Engineer: The target is a DUF1874 domain-containing protein from Bacilli: MEVALLNSLVLTSPGCYKADKITIQEVHDVLRCYGWRYKSFIGHRSTALFMQALLGIRVDHNRKIFRHMRYQKAICFKLYDRFPEWKVLTERDLANANYQFYLLTRLD

The starting antibody Fv, numbered sequentially along each chain, is: VH: EVQLLESGGGLVQPGGSLRLTCATSGFTFSFYWMSWVRQAPGKGLEWVSSYSANGKGTYYADSVKGRFTISRDNSKSTLSLHMNSLRAEDSALYFCAKTVIGLSEEPYTFSWGQGTLVTVSS VL: DIQMTQSPSTLSASVGDRVTITCRASQSIDDYLAWYQQKPGKAPKLLIYTADKLQSGVPSRFSGSGSGTEFTLTISSLQPDDFATYYCQHDLTSFGTFGQGTKVEIK

Predicted complex (target, then binder):
Amino acid sequence: MEVALLNSLVLTSPGCYKADKITIQEVHDVLRCYGWRYKSFIGHRSTALFMQALLGIRVDHNRKIFRHMRYQKAICFKLYDRFPEWKVLTERDLANANYQFYLLTRLD
Amino acid sequence: EVQLLESGGGLVQPGGSLRLTCATSGFTFSFYWMSWVRQAPGKGLEWVSSYSANGKGTYYADSVKGRFTISRDNSKSTLSLHMNSLRAEDSALYFCAKTVIGLSEEPYTFSWGQGTLVTVSS
Amino acid sequence: DIQMTQSPSTLSASVGDRVTITCRASQSIDDYLAWYQQKPGKAPKLLIYTADKLQSGVPSRFSGSGSGTEFTLTISSLQPDDFATYYCQHDLTSFGTFGQGTKVEIK
Repeated sequence: MEVALLNSLVLTSPGCYKADKITIQEVHDVLRCYGWRYKSFIGHRSTALFMQALLGIRVDHNRKIFRHMRYQKAICFKLYDRFPEWKVLTERDLANANYQFYLLTRLD
Repeated sequence: EVQLLESGGGLVQPGGSLRLTCATSGFTFSFYWMSWVRQAPGKGLEWVSSYSANGKGTYYADSVKGRFTISRDNSKSTLSLHMNSLRAEDSALYFCAKTVIGLSEEPYTFSWGQGTLVTVSS
Repeated sequence: DIQMTQSPSTLSASVGDRVTITCRASQSIDDYLAWYQQKPGKAPKLLIYTADKLQSGVPSRFSGSGSGTEFTLTISSLQPDDFATYYCQHDLTSFGTFGQGTKVEIK
């Protein structure tokens, strides 16, 4: 089962979930545990680029619909900075990025 | 144009230490994950270590963990590799590389320096 | 970690021959694969990126194909300058590993 990459901590349906704050190293540990099999459900270009730069993995942006499967891991990326689509991203934007990663697991 | 220049290689005895340095130009250094890749004489290419674009994460191949330390200086656009407890199997040409991964949708190219030779011999 | 396996390890060919080298990944890497040419004493030179895209300045006799787990590099008509070692590399992550190489030698 692939690890999902999501924008923000979002539930796709009612149920039992576990959400944990995790570090970039812990994101890599989860991905390595799943053989680096992941799929992006990130909708915004800038969010995908920051996630890509922070994690060191390819992250696409798309409009795919995510359905959270039982026991599936999702890496949720919350970027607190807001960037208009027309903005050219800079070194300072990356250095000063305000973000949090979460591990979201569906239990039911 | 992207340029990477490695230096600091040389002859060292087993158990010794060396510091490799890579000077870069022609790209926004801080945008990209940077790596060291090595090639032993007559052998293939082996990833050694990477440093994250945001300056906070370091990563190592199992064969070098605990012995090698990667560092970067974004203000000088330089990457370094401190090698300790060197072994004969660490003898290789060491390349500095700009990876494809960064705060950019382009370019999709892995770029290399010419390498610096490390020889570990009694 | 993702393992990259090339075949053959060594290939003997004559000028004008069509040469095919294969690379297999231990799991899907989509099209995140690059091909490099390396001559003795030189750094590897990028030939193909994103599995099938020709790098600027690389002759059109080089082509790449594949996706998922199996990829090929083809040289349609081997030239004297093409005797070299060829490597594949996945670039799904910045920890991308390399195939062991394929040496193309003069027959």

Analyst: All structures and binding effects here are model predictions, so experiments might show something different.

Engineer: Heavy-chain Trp33, in CDR-H1, rests on target Leu55 and Gly56 and hydrogen-bonds to the target's Ala53 backbone. Would you expect p.Trp33Asn to loosen the hold?

Analyst: Yes, the predicted hold loosens. Asparagine only grazes target Gln52, Ala53 and Gly56, and heavy-chain Lys65 now sits near the like-charged target Arg32. Either could contribute, so the ring's own importance is uncertain.

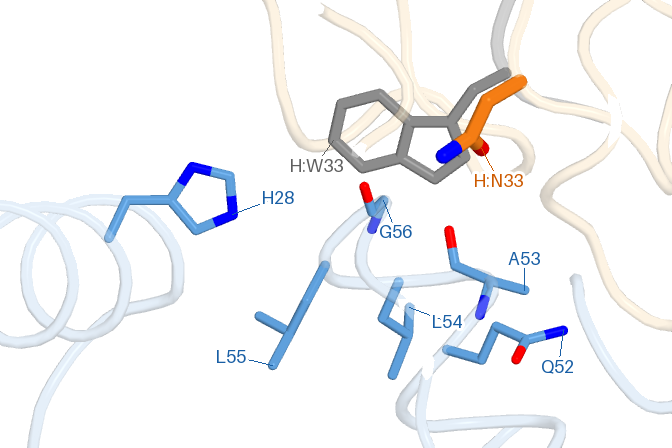
Heavy-chain p.Trp33Asn near target Ala53, Leu55 and Gly56, with the old side chain gray, the new one orange and target residues blue. In every panel, a dashed line is a polar contact in that particular model; the text follows the consensus of the predictions, so the two can differ.

Engineer: In CDR-H3, the backbone of heavy-chain Gly102 hydrogen-bonds to target Gln52. Does p.Gly102Leu make a weaker binder?

Analyst: Yes, it is predicted to be weaker. The bond disappears, leucine makes little contact, and neighboring heavy-chain Ile101 loses target Arg58. A side chain here probably disturbs the loop's fit.

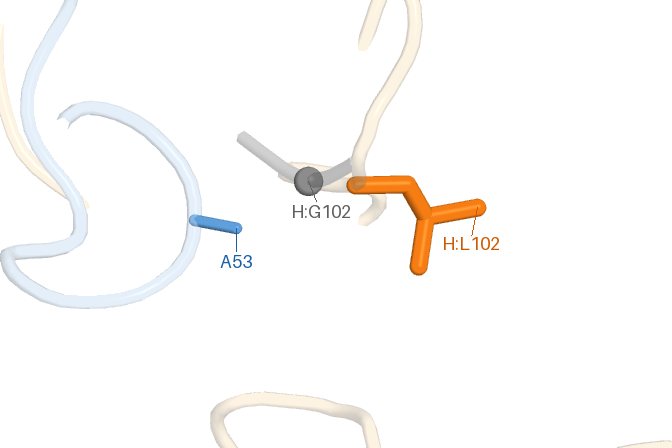
Heavy-chain p.Gly102Leu beside target Ala53.

Engineer: Heavy-chain Leu103 nestles among target Leu49, Phe50, Ala53 and Leu89, while light-chain Asp91, in CDR-L3, forms a salt bridge with target Arg58. Is a variant with heavy-chain p.Leu103Gly and light-chain p.Asp91Phe a poorer binder?

Analyst: Yes, far poorer in the prediction, which yields no reliable bound arrangement. Removing a hydrophobic anchor and a charge pair together is a plausible cause, but their shares are unknown.

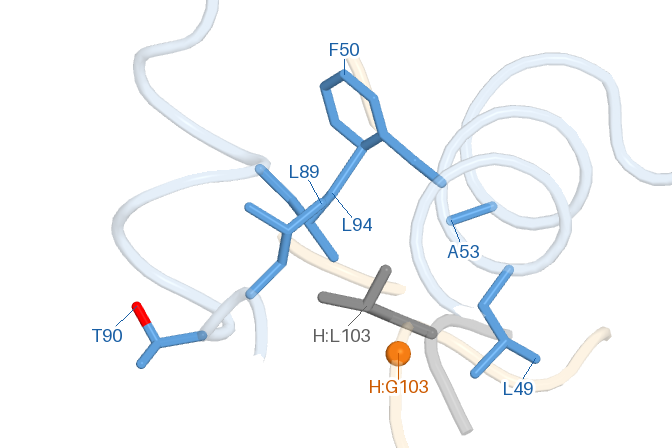
Heavy-chain p.Leu103Gly with target Leu49, Phe50, Ala53 and Leu89.

Engineer: Heavy-chain Phe31 touches target Thr90 and Glu91. Light-chain Leu92 touches target Tyr38 and shares a backbone hydrogen bond with target Arg58. Will the target be bound less tightly after heavy-chain p.Phe31Leu and light-chain p.Leu92Lys?

Analyst: No, more tightly by prediction, and this becomes the current lead. Both positions keep their contacts, and lysine adds a hydrogen bond to the target's Trp36 backbone. Its long chain and polar tip may suit that spot, though either replacement could explain the gain.

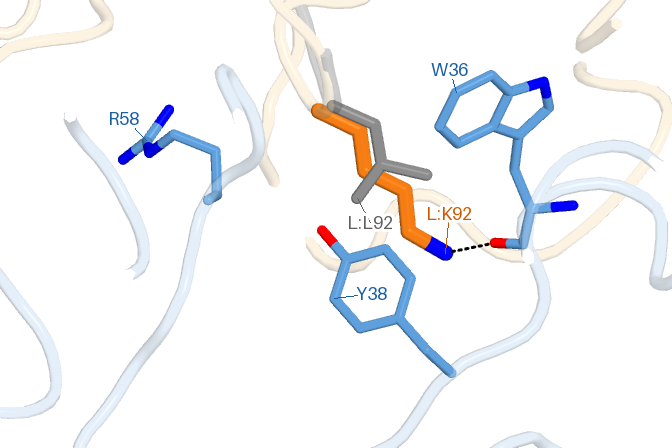
Light-chain p.Leu92Lys with target Trp36, Tyr38 and Arg58.

Engineer: Light-chain Thr93 lies against target Trp36 and Ile57. How would binding shift with p.Thr93Val?

Analyst: Predicted binding hardly shifts, so the current lead stays. The similarly shaped valine touches the same residues, suggesting that threonine's hydroxyl adds little.

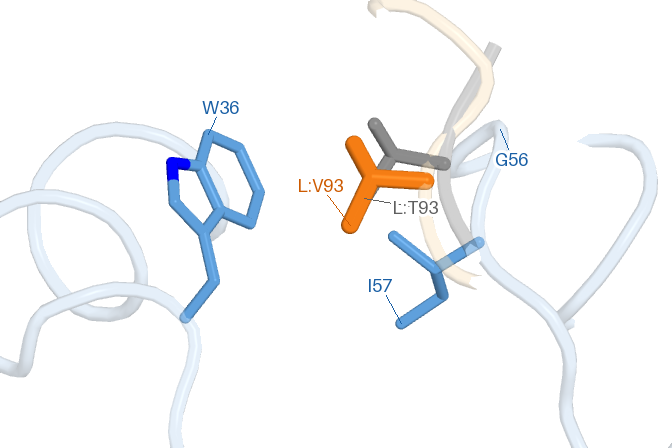
Light-chain p.Thr93Val with target Trp36 and Ile57.

Engineer: Heavy-chain Gly57, in CDR-H2, has no consistent target contact. Would you expect p.Gly57Ile to loosen the hold?

Analyst: No, the modelled hold tightens, making this the current lead. Isoleucine reaches Ile24 and His28 on a target helix. Covering that surface apparently outweighs losing the contact of light-chain Thr93 with target Ile57 and one hydrogen bond from light-chain Ser94 to target Gly56.

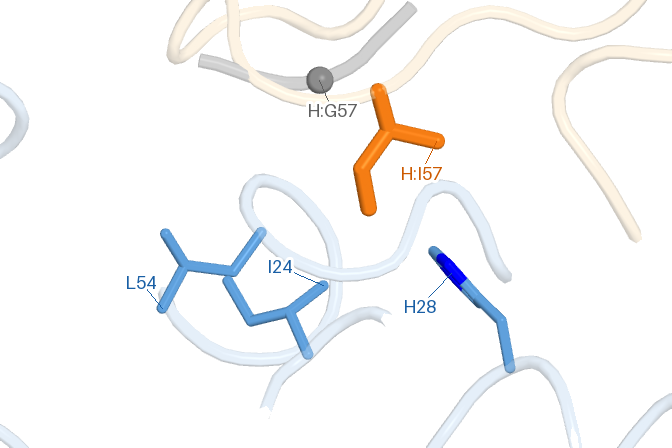
Heavy-chain p.Gly57Ile with target Ile24 and His28.

Engineer: Light-chain Asp91 still pairs with target Arg58. Does p.Asp91Tyr make a weaker binder?

Analyst: Yes, predicted binding is far weaker. Tyrosine scarcely meets the arginine, heavy-chain Tyr108 loses it too, and light-chain Lys92 loses its bond to target Trp36. A bulky, neutral ring probably both removes the charge pairing and unsettles its neighbors.

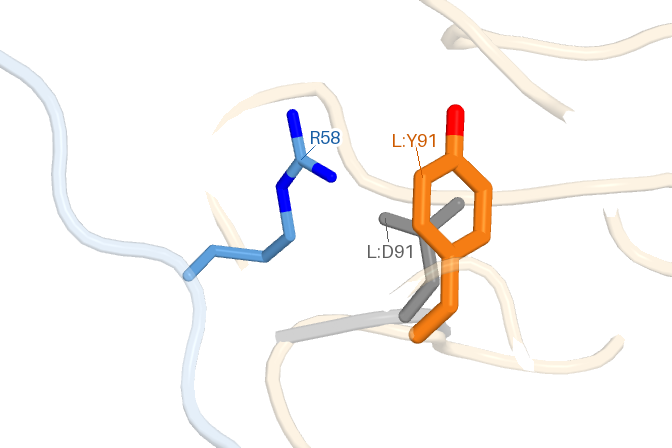
Light-chain p.Asp91Tyr beside target Arg58.

Engineer: Heavy-chain Leu103 now contacts target Leu49, Phe50, Ala53, Leu89 and Leu94. Is a variant combining heavy-chain p.Leu103Tyr with light-chain p.Asp91Glu, at the salt bridge, poorer than the current lead?

Analyst: Yes, it is a poorer binder in the model. Glutamate keeps the salt bridge. Tyrosine hydrogen-bonds to the backbone of target Leu89 and Thr90 but gives up Phe50, Ala53 and Leu94. That may be a poor trade in a hydrophobic patch, although the longer acid could also cost something.

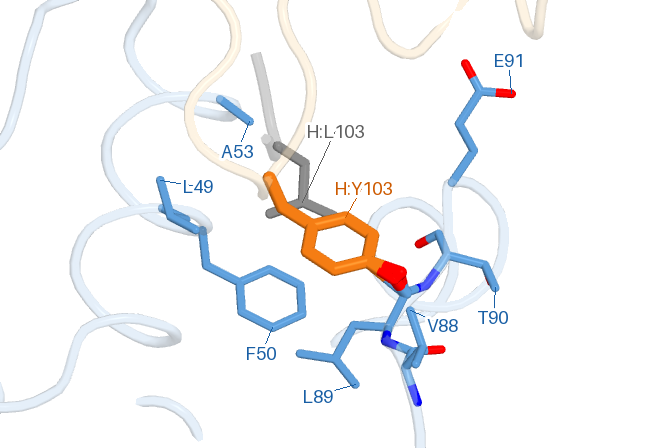
Heavy-chain p.Leu103Tyr with target Leu49, Phe50, Ala53, Leu89 and Thr90.

Engineer: Heavy-chain Ile101 spans target Gln52, Gly56, Ile57 and Arg58. Light-chain Ser94 touches target Gly56, with a hydrogen bond between their backbones. Will the target be bound less tightly after heavy-chain p.Ile101Thr and light-chain p.Ser94Arg?

Analyst: Yes, much less tightly, the model predicts. Arginine keeps serine's contacts, but threonine leaves its patch and bonds to target Glu91, which heavy-chain Ser30 loses. This suggests a shifted binding position, which either replacement might cause.

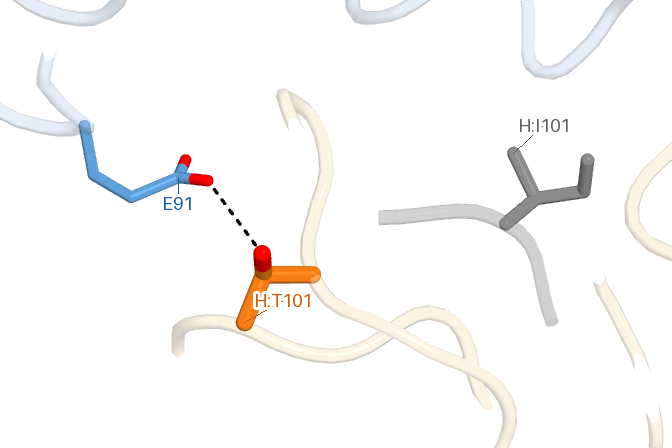
Heavy-chain p.Ile101Thr near target Glu91, with the old binder overlaid on the new pose.

Engineer: Heavy-chain Leu31 now touches target Glu91 and Leu94. How would binding shift on reverting it with p.Leu31Phe?

Analyst: It is predicted to weaken. Phenylalanine touches target Thr90 and Glu91 but misses Leu94, and heavy-chain Asn54 loses target Leu54. Leucine seems to fit this helix better, so it may have contributed to the earlier paired gain.

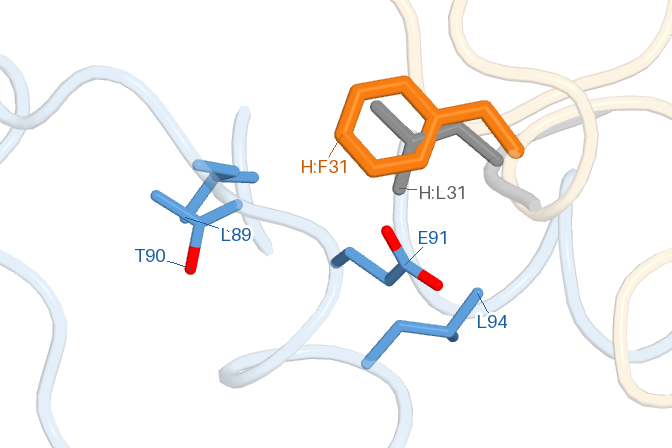
Heavy-chain p.Leu31Phe with target Thr90, Glu91 and Leu94.

Engineer: Heavy-chain Ile57 covers target Ile24 and His28. Light-chain Lys92 hydrogen-bonds with target Trp36, Tyr38 and Arg58. Would you expect heavy-chain p.Ile57Tyr with light-chain p.Lys92Leu to loosen the hold?

Analyst: Yes, the computed hold loosens. Tyrosine keeps only target Ile24. Leucine still touches target Tyr38 and keeps the Arg58 backbone bond, but loses the bonds to Trp36 and Tyr38. Losses at either site could be responsible.

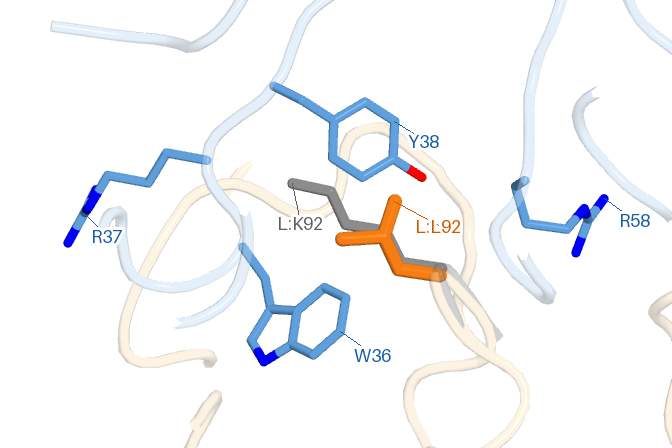
Light-chain p.Lys92Leu with target Trp36, Tyr38 and Arg58.

Engineer: Light-chain Tyr32, in CDR-L1, leans on target Arg58, and light-chain Thr93 on target Trp36. Do p.Tyr32Arg and p.Thr93Asn together make a weaker binder?

Analyst: Yes, far weaker by prediction. The new arginine puts positive charge beside target Arg58, while asparagine trades target Trp36 for Ile57. Light-chain Lys92 also loses its bond to target Trp36. Repulsion and a poorer fit may both matter.

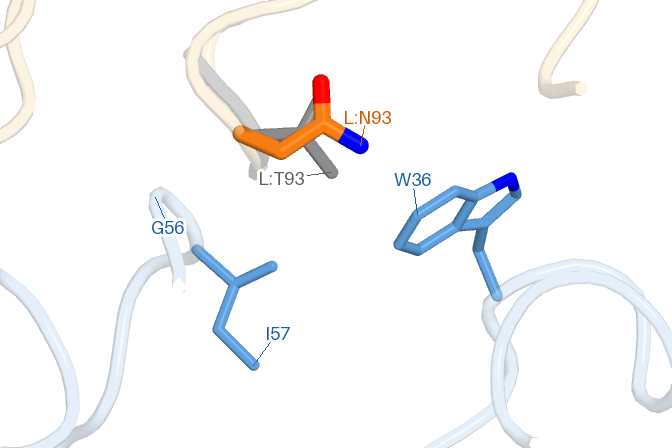
Light-chain p.Thr93Asn with target Trp36 and Ile57.

Engineer: Heavy-chain Tyr108, in CDR-H3, touches target Arg58, and light-chain Phe95 touches target Trp36. Is a variant with heavy-chain p.Tyr108Phe and light-chain p.Phe95Leu a poorer binder?

Analyst: Yes, it is expected to be poorer. Both smaller side chains barely reach those partners, and heavy-chain Lys65 approaches target Arg32. Reduced packing is a likely reason, though neither replacement is isolated.

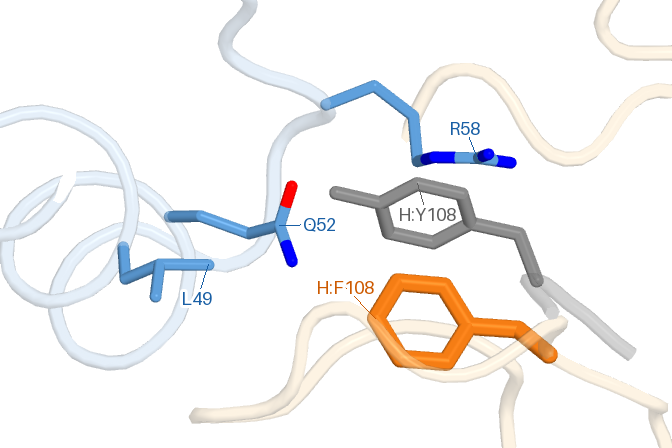
Heavy-chain p.Tyr108Phe with target Gln52 and Arg58.

Engineer: Will the target be bound less tightly after light-chain p.Tyr32Arg alone, replacing the ring against target Arg58?

Analyst: Yes, less tightly in the model. Arginine gains a salt bridge to target Asp60, but that apparently fails to offset the like charge of Arg58. The paired variant fares worse still, suggesting that light-chain p.Thr93Asn adds to the damage there.

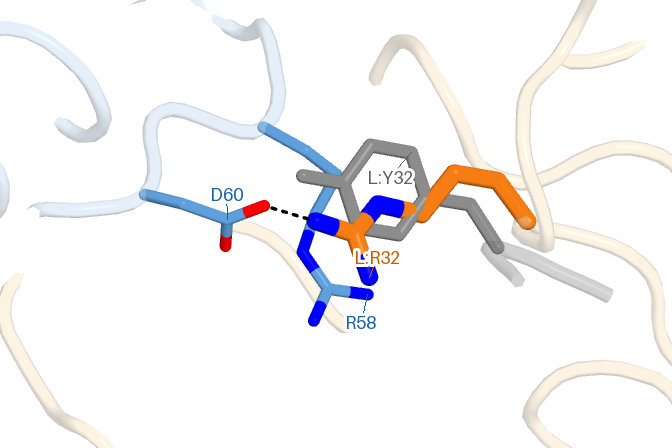
Light-chain p.Tyr32Arg with target Arg58 and Asp60.

Engineer: Light-chain Ser94 touches and backbone-bonds to target Gly56, while light-chain Phe95 meets target Trp36. How would binding shift with p.Ser94Ala and p.Phe95Trp?

Analyst: It is predicted to strengthen, and this becomes the current lead. Alanine keeps the contact and the bond, which needs no hydroxyl. Tryptophan reaches both target Trp36 and Gly56. The broader ring plausibly helps, but the credit belongs to the pair.

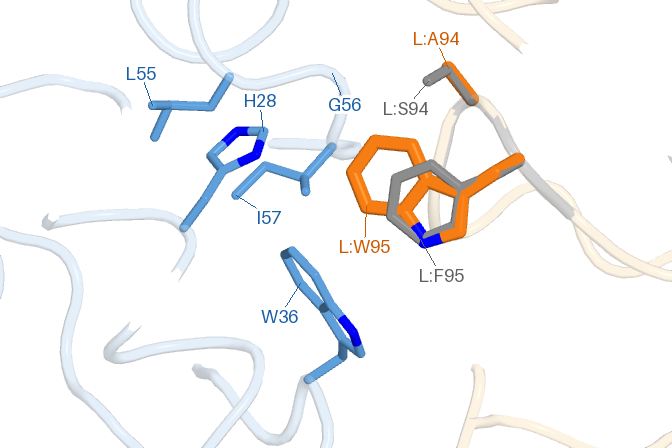
Light-chain p.Ser94Ala and p.Phe95Trp with target Trp36 and Gly56.

Engineer: Heavy-chain Ser30 touches and hydrogen-bonds to target Glu91. Would you expect p.Ser30Gln to loosen the hold?

Analyst: No, the predicted hold is about the same, and the current lead stays. Glutamine keeps the contact without the bond, while heavy-chain Leu31 gains target Thr90. The bond seems dispensable.

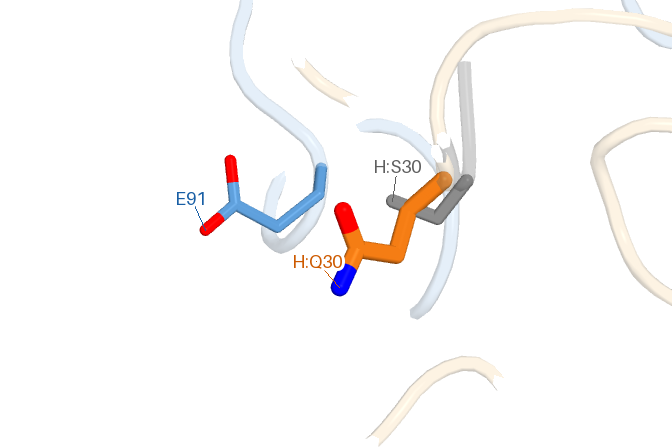
Heavy-chain p.Ser30Gln beside target Glu91.

Engineer: Heavy-chain Trp33 now covers target His28, Leu55 and Gly56 and bonds to the Ala53 backbone. Does p.Trp33Thr make a weaker binder?

Analyst: No, predicted binding is roughly unchanged, so the current lead stays. Threonine makes little contact, but heavy-chain Lys56, Ile57 and Tyr59 gain packing against target Ile24, Gln25 and Arg32, respectively, which may compensate. Asparagine does worse in the starting design, and the contacts don't fully explain the difference.

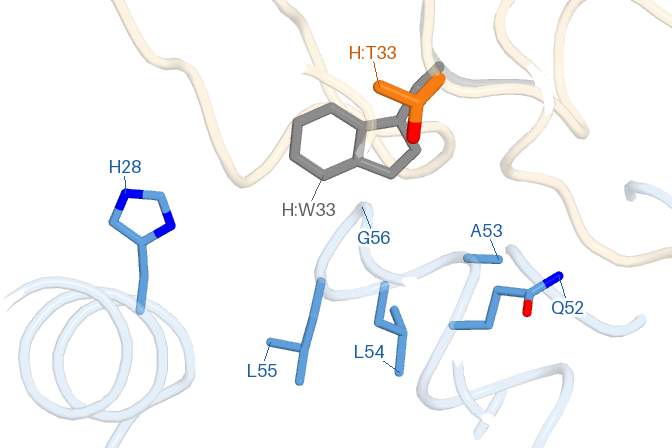
Heavy-chain p.Trp33Thr with target His28, Ala53, Leu55 and Gly56.

Engineer: Which design is best overall?

Analyst: The one carrying heavy-chain p.Phe31Leu and p.Gly57Ile with light-chain p.Leu92Lys, p.Ser94Ala and p.Phe95Trp. It is predicted to bind far better than the start, with a confidently modelled interface.

Its sequence is: VH: EVQLLESGGGLVQPGGSLRLTCATSGFTFSLYWMSWVRQAPGKGLEWVSSYSANGKITYYADSVKGRFTISRDNSKSTLSLHMNSLRAEDSALYFCAKTVIGLSEEPYTFSWGQGTLVTVSS VL: DIQMTQSPSTLSASVGDRVTITCRASQSIDDYLAWYQQKPGKAPKLLIYTADKLQSGVPSRFSGSGSGTEFTLTISSLQPDDFATYYCQHDKTAWGTFGQGTKVEIK

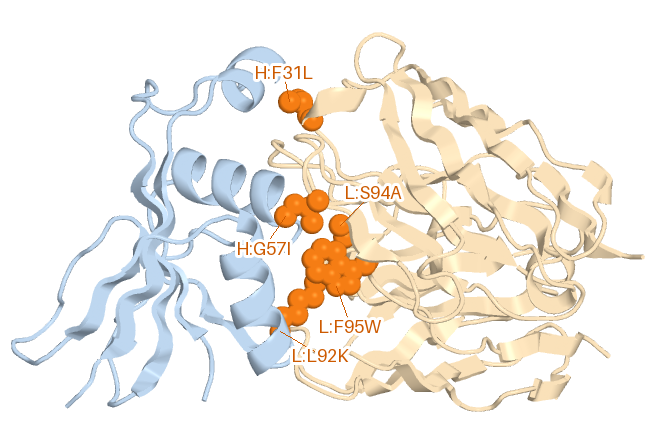
The final complex, with the target pale blue, the binder pale orange and side chains that differ from the start as orange spheres.

Engineer: What does this target want from a binder?

Analyst: The predictions favor an acid at light-chain 91 to pair with target Arg58, flanked by light-chain Tyr32 and heavy-chain Tyr108. They favor aliphatic heavy-chain residues: Leu31 against target Leu94, Ile57 against target Ile24 and His28, and Gly102 sitting between hydrophobic Ile101 and Leu103.

Around target Trp36 and Gly56, they favor light-chain Lys92 for hydrogen bonding, threonine or valine at 93, and Ala94 with Trp95. The evidence for these, apart from position 93, comes from paired replacements, as it does for heavy-chain 101, 103 and 108.

Heavy-chain 30 tolerates glutamine, and heavy-chain 33 can tolerate threonine. The predictions argue against positive charge beside target Arg58, a ring in place of its acidic partner, bulk at heavy-chain 102, and giving up hydrophobic contact merely to add a hydrogen bond.